Fitting a nanobody to a greasy patch on an SCP2 domain

A protein surface made of methionine, leucine, alanine and proline offers a binder few side chains to hydrogen-bond with. Recognition has to come largely from shape, with nonpolar groups fitting closely enough to displace water while the charges nearby stay solvated or find partners. That is the problem posed by this mostly helical site on a bacterial SCP2 domain-containing protein.

The target sequence: MPFFKDEAELRQILGELYDRVKCDAQIAPRICEGRIVIQFRYEEPHGVVTIDAAHPPTQPGAFCDVFWGEVDLKPDVEMSMKADIAHQFWHGKINLMTALARRQIIAKGPIPKILKLLPAVEPMYTLYPRMLREMGREDLVLTR

The starting nanobody: EVQLVESGGGLVQAGGSLRLSCVASGIDISNDLLAWYRQPPGNERDWVATIYEDVSEYADSVKGRFTVSRDNAKNTLYLQMNSLEPEDTATYYCWDIINDIWGQGTLVTVSS

Structure prediction before any mutation:
């Protein structure tokens, strides 16, 4: 059973996560050290989000810009997955190396650059379920 | 020329053991994210095992029986297969995930 009913819900939830992170002084600067453009392509439901950590930010208070939807900005790395995999990943329930090996996540581009960013995103595993509770969406929180 | 070549497959009786090798040429696979897959006759490829640096992961169906390892000096990935069962019959492939290169496979047949 899909965790998200449609793109609007996916955008509401994952969009809020990325919007919080792009302005987070404890997380975003370490992601920006990677100096790459990362694009996530989701299925079931469909969604596309692009994180521009390679260029000076233009969005208020942001360390990096986040764009929901198709954009003309060419990604350095594109990561494709079912939305349910992304949901589990941000709960810290997905080992990226195993997901790549099992083709749960399909990566195009320099995979080593993504692997180097894993320590920087680790705080998101605590932030995401907390965010869900703050939004009144405890129904989406994955236990254990 | 860049290629991965599997070897060590063959016919073995149930309960037996085989060691598969995957030798890389034209590319250095040291410390790459590497995987073993298998394709049973008439079926899709299934994930078997993954190794990255010193950490390995296994499919539930082979855990405890199979061991993935590498020898970086020989540019080689290994799969040690113990306590083989007829259900392990498949063509086994190695995959360098970092460079997106597959080998051509080696056939393992486990007879009862």
């Amino acid at each position: 059973m899909p965790f998200f009913k449609d793109e609007a819900e996916l955008r509401q939830i994952l969009g809020e996560l990325y919007d919080r992170v792009k302005c987070d002084a404890q997380i975003a600067p370490r992601i920006c050290e990677g100096r790459i453009v990362i694009q996530f392509r989701y299925e079931e439901p469909h969604g596309v989000v692009t994180i521009d950590a390679a260029h000076p930010p233009t969005q208020p208070g942001a360390f990096c810009d986040v764009f929901w939807g198709e954009v003309d900005l060419k990604p350095d790395v594109e990561m494709s997955m079912k939305a349910d995999i992304a949901h589990q990943f941000w709960h810290g329930k997905i080992n990226l190396m195993t997901a790549l090996a099992r083709r749960q996540i399909i990566a195009k581009g320099p995979i080593p650059k993504i692997l180097k960013l894993l320590p920087a995103v680790e705080p998101m595993y605590t932030l995401y379920p907390r965010m869900l509770r703050e939004m009144g969406r405890e129904d989406l929180v994955l236990t254990r | 020329e860049v290629q991965l070549v599997e070897s060590g497959g063959g016919l073995v009786q149930a309960g037996g053991s085989l060691r598969l090798s995957c030798v890389a040429s034209g590319i250095d696979i040291s410390n790459d994210l590497l995987a073993w897959y298998r394709q049973p006759p008439g079926n899709e490829r299934d994930w078997v095992a993954t190794i990255y640096e010193d950490v390995s992961e296994y499919a539930d169906s082979v855990k405890g029986r199979f061991t993935v390892s590498r020898d970086n000096a020989k540019n080689t990935l290994y799969l040690q297969m113990n306590s083989l069962e007829p259900e392990d019959t498949a063509t086994y492939y190695c995959w360098d995930i970092i460079n997106d290169i597959w080998g051509q496979g080696t056939l393992v047949t486990v007879s009862s």

Every structure and binding outcome here comes from computation, with no experimental measurement behind it. Residues are numbered sequentially along each chain, without an antibody numbering scheme.

At the start, the nanobody's Tyr37, Trp47, Thr50, Trp95 and Ile97 gather around the target's Ala101, with Tyr37 hydrogen-bonding to its backbone. The binder's Leu33, Tyr52 and Ile98 cover the neighboring nonpolar surface. Each design makes one substitution in the parent, meaning the best design so far, and is compared with it.

Is Tyr52→Leu, in CDR2, predicted to strengthen or weaken binding? Result: it is predicted to weaken it. The parent's tyrosine lies against the target's Met97 and Leu115, whereas the leucine variant cannot be placed reliably on the target. Leucine is nonpolar enough for such neighbors, so it may be the breadth and reach of the ring that it lacks.

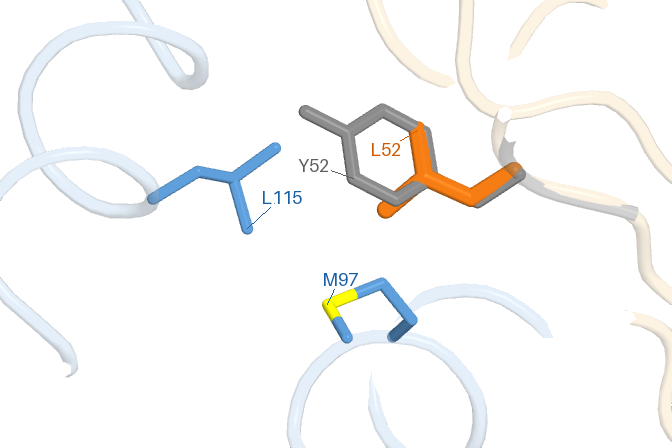
Tyr52→Leu laid onto the parent's pose near target Met97 and Leu115, with the old side chain gray, the new one orange and target residues blue. Throughout, dashed lines are the polar contacts of just the one model drawn; the discussion ignores those that don't recur across predictions.

Is Ile98→Leu, in CDR3, bad news for binding? Result: yes, predicted binding falls. Isoleucine rests on the target's Ile111 and Pro112, and with leucine the modelled complex becomes uncertain. The two are isomers, which suggests that it matters where the side chain branches.

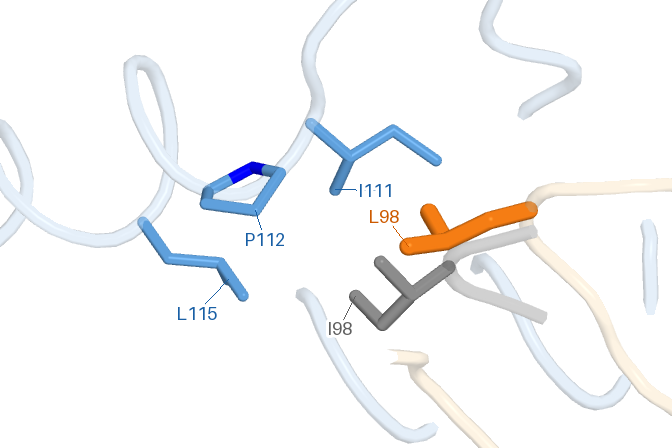
Ile98→Leu with target Ile111, Pro112 and Leu115.

Is the Ile98→Tyr variant predicted to be the better binder? Result: no, it is predicted to be worse. No dependable binding arrangement emerges to replace isoleucine's contacts with the target's Ile111 and Pro112. A large ring with a polar tip may be too much for this spot, and the starting design remains the parent.

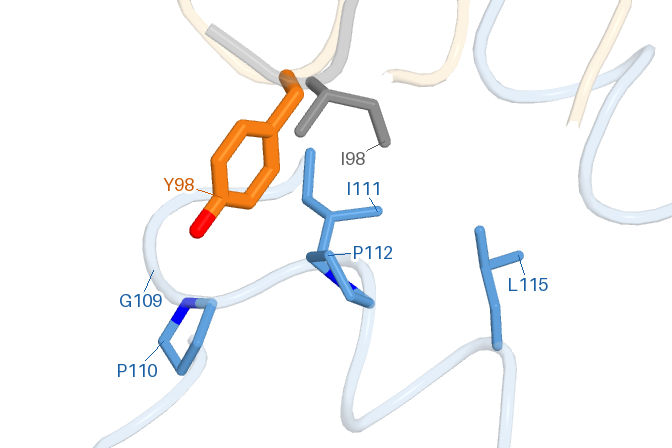
Ile98→Tyr with target Gly109, Pro110, Ile111, Pro112 and Leu115.

What is the call on Val55→Lys, in CDR2: keep, cut or indifferent? Result: keep, as predicted binding improves greatly. Neither valine nor lysine touches the target consistently in this comparison, so the contacts do not explain the gain. Lys55 is carried forward.

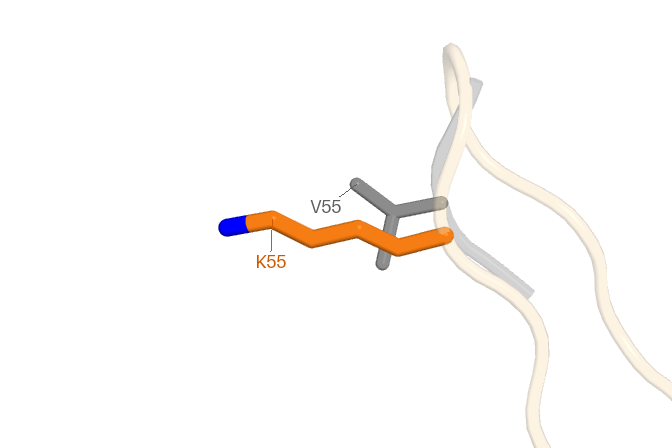
Val55→Lys, with no target residue close enough to be drawn.

Would Tyr52→Phe bind more weakly or more strongly than the new parent? Result: more strongly, according to the prediction. Phenylalanine keeps tyrosine's contacts with the target's Met97 and Leu115 and adds Pro112. Elsewhere, the binder's Leu33 reaches target Leu115, its Glu53 forms a salt bridge with target Lys116, and its Glu57 meets target Asn95. Removing the hydroxyl plausibly lets the ring settle into nonpolar surroundings and brings its neighbors closer. Phe52 joins Lys55 in the parent.

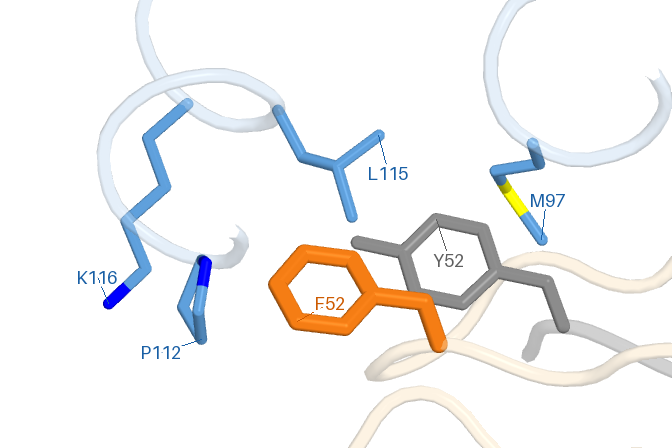
Tyr52→Phe with target Met97, Pro112, Leu115 and Lys116.

Should Ile97→Tyr, in CDR3, strengthen or weaken binding? Result: it is predicted to weaken it sharply. Isoleucine is among the side chains enclosing the target's Ala101, and the tyrosine variant has no well-defined position on the target. An alanine lets a partner come very close, so there may be little room for a ring.

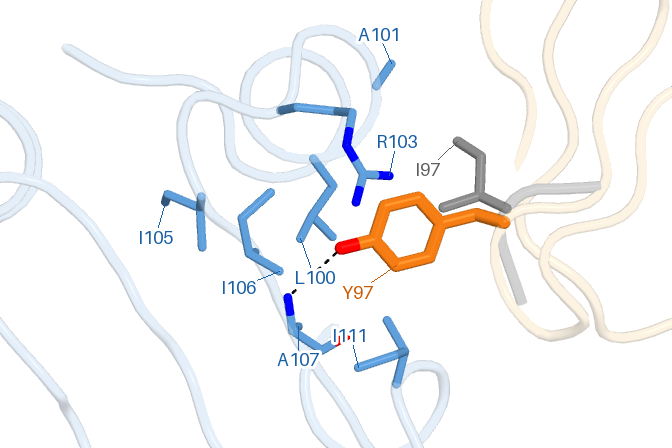
Ile97→Tyr with target Leu100, Ala101, Arg103, Ile105, Ile106, Ala107 and Ile111.

Does Leu33→Gln, in CDR1, spell trouble for binding? Result: yes, the predicted loss is large. Leucine nestles among the target's Met97, Leu100 and Leu115, while glutamine leaves the docking in doubt. The two are of similar size, so the likely cost is burying an amide among side chains that cannot replace its hydrogen bonds to water.

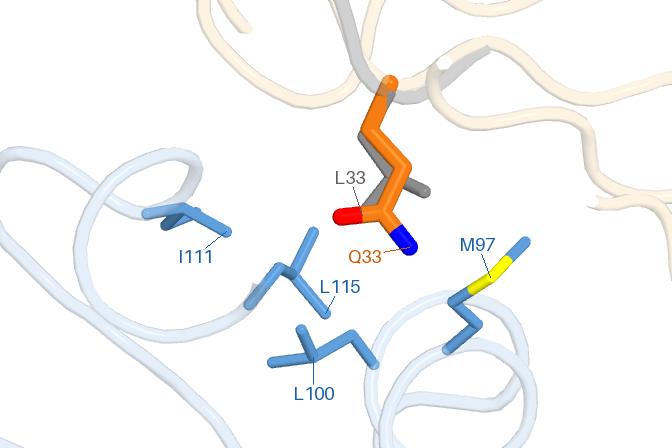
Leu33→Gln laid onto the parent's pose near target Met97, Leu100, Ile111 and Leu115.

Does Glu53→Tyr, in CDR2, make the better binder? Result: no, it is predicted to be worse. Glutamate pairs with the target's Lys116, but uncharged tyrosine finds no lasting contact, and the binder's Phe52 also loses touch with target Pro112. The salt bridge may both attract the target and help hold this loop against it.

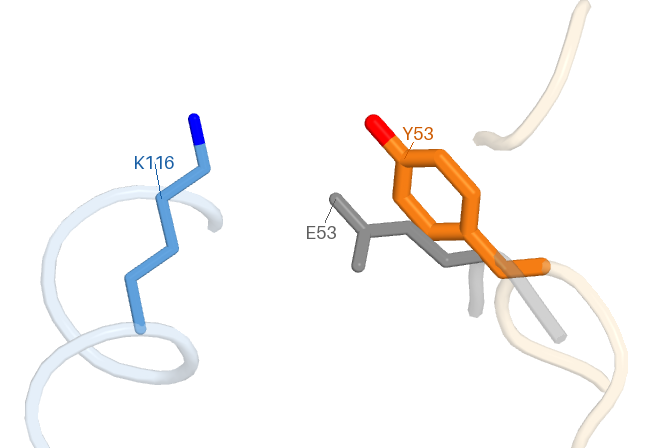
Glu53→Tyr with target Lys116.

Keep, cut or indifferent for Thr50→Ser, also in CDR2? Result: cut, because predicted binding is much worse. Threonine touches the target's Met97 and Ala101, and the serine variant yields no trustworthy complex. Serine retains the hydroxyl and lacks only a methyl group, which probably fills a small gap or steadies the local shape.

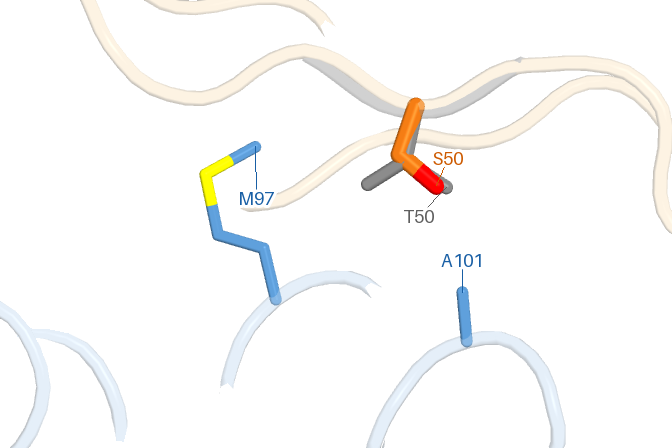
Thr50→Ser with target Met97 and Ala101.

Would Ile98→Val bind more weakly or more strongly than the parent? Result: stronger binding is predicted. Valine stays on the target's Pro112 and gives up Ile111, so added contact at this position is not the explanation. Together with the leucine and tyrosine results on the earlier parent, this suggests a preference for a compact side chain branched at the beta carbon. Val98 is carried forward.

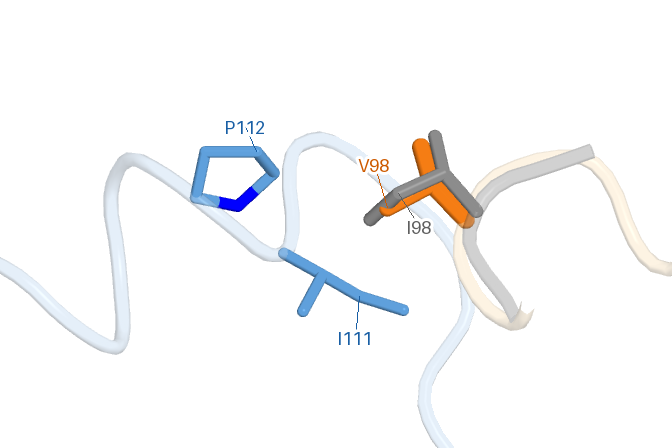
Ile98→Val with target Ile111 and Pro112.

Is Phe52→Tyr, which restores the original residue, expected to strengthen or weaken binding? Result: it is expected to weaken it. The ring still meets the target's Met97 and Leu115 but loses Pro112. The binder's Leu33 parts from target Leu115, and the salt bridge from its Glu53 to target Lys116 disappears. This largely mirrors the earlier swap and supports the idea that the hydroxyl hinders a close fit.

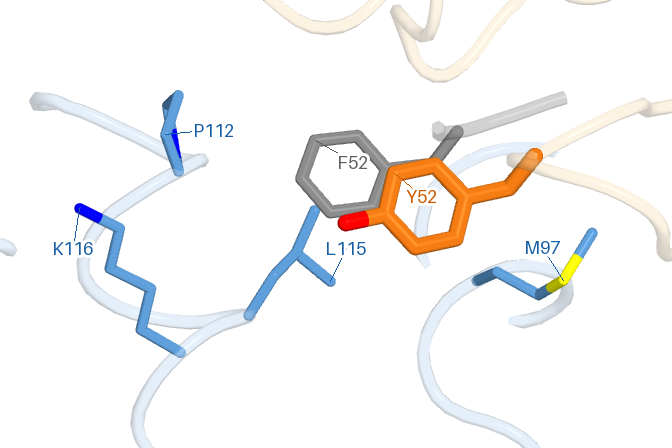
Phe52→Tyr with target Met97, Pro112, Leu115 and Lys116.

Is Phe52→Gly bad news for binding? Result: yes, predicted binding drops steeply. Where phenylalanine spans the target's Met97, Pro112 and Leu115, glycine only grazes Met97, and the binder's Glu53 again loses its salt bridge. Removing the side chain presumably uncovers the patch and may loosen the loop too.

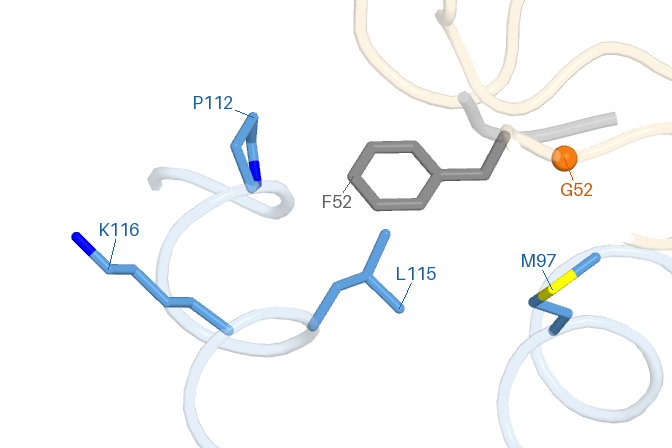
Phe52→Gly with target Met97, Pro112, Leu115 and Lys116.

Is Ser56→Ala, in CDR2, predicted to give the better binder? Result: no, the two are predicted to be comparable. Serine and alanine both just brush the target's Met97, so the hydroxyl appears to contribute little. The parent keeps Ser56.

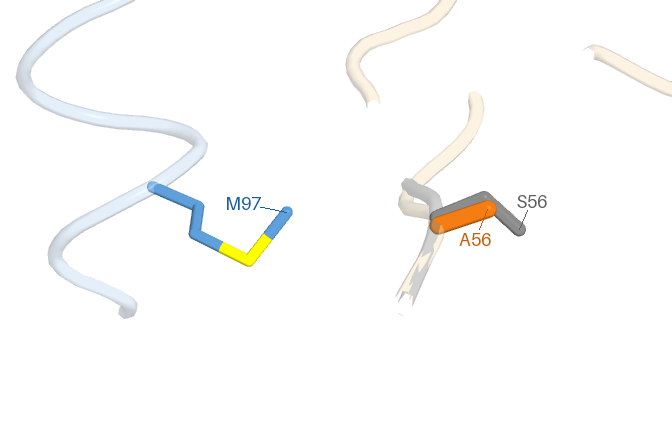
Ser56→Ala with target Met97.

What is the call on Ala35→Val, in CDR1: keep, cut or indifferent? Result: indifferent, with predicted binding about level. Valine turns a glancing contact with the target's Ala101 into a full one, and the binder's Ile97 picks up target Leu100. The added contact brings no evident benefit, and the parent keeps Ala35.

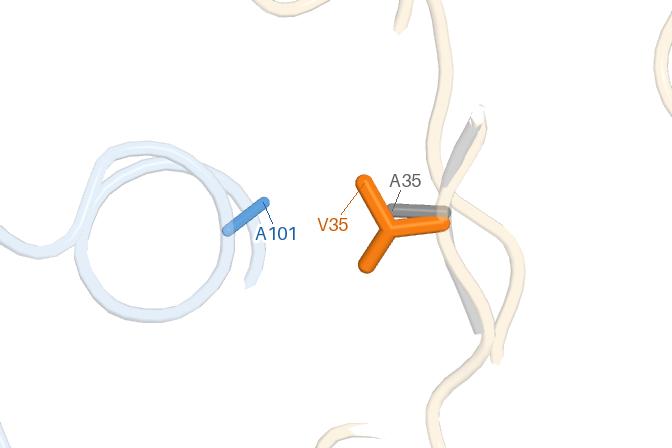
Ala35→Val with target Ala101.

Would Phe52→Val bind more weakly or more strongly than the parent? Result: far more weakly, by prediction. Phenylalanine covers the target's Met97, Pro112 and Leu115, whereas the valine variant finds no convincing way to sit on the target. As with leucine earlier, nonpolar character seems insufficient without the ring.

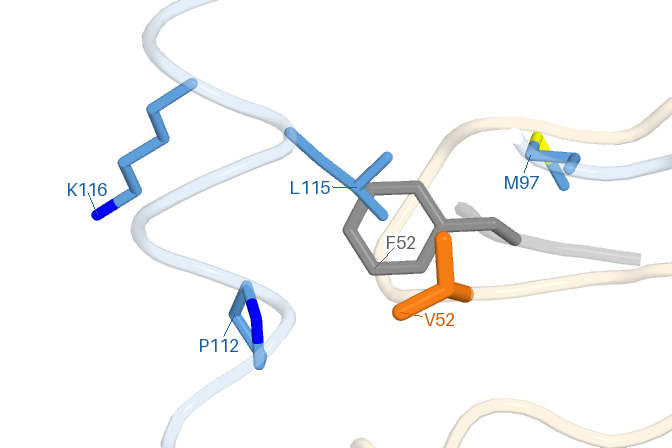
Phe52→Val with target Met97, Pro112, Leu115 and Lys116.

The best design overall carries Tyr52→Phe, Val55→Lys and Ile98→Val. It is predicted to bind far better than the starting nanobody, and its interface is modelled with confidence.

The final sequence: EVQLVESGGGLVQAGGSLRLSCVASGIDISNDLLAWYRQPPGNERDWVATIFEDKSEYADSVKGRFTVSRDNAKNTLYLQMNSLEPEDTATYYCWDIVNDIWGQGTLVTVSS

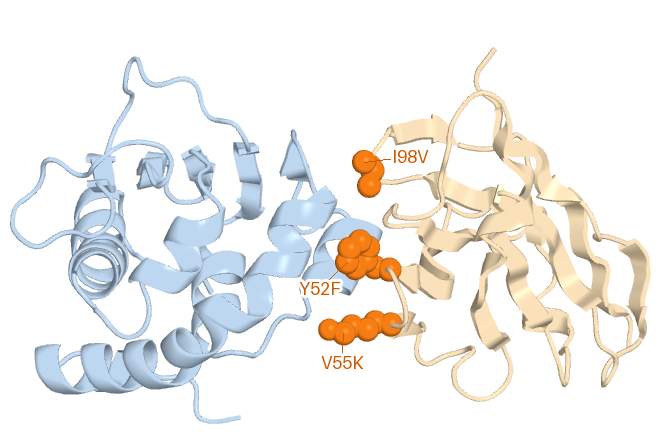
The whole final complex, with the target pale blue, the binder pale orange and the side chains that differ from the start shown as orange spheres.

For this target, the predictions favor a closely fitted nonpolar core. On the binder, that means phenylalanine at 52 across the target's Met97, Pro112 and Leu115, leucine at 33 against Met97, Leu100, Ile111 and Leu115, and a compact valine at 98 on Pro112. Around the target's Ala101, they favor keeping the binder's Thr50 and Ile97. The binder's Tyr37, Trp47 and Trp95 also line this region, though their importance is untested.

Around that core, the predictions favor the binder's Glu53 opposite the target's Lys116, and lysine at binder position 55. That lysine leans on target Met97 in the final model, but its benefit remains unexplained. The binder's Glu57, also untested, hydrogen-bonds to target Asn95, while positions 35 and 56 tolerate the small changes tried. The binder substitutions to avoid, by these predictions, are those that remove the ring or add a hydroxyl at 52, bury an amide at 33, drop the methyl at 50, give up the charge at 53, or put tyrosine at 97 or leucine or tyrosine at 98.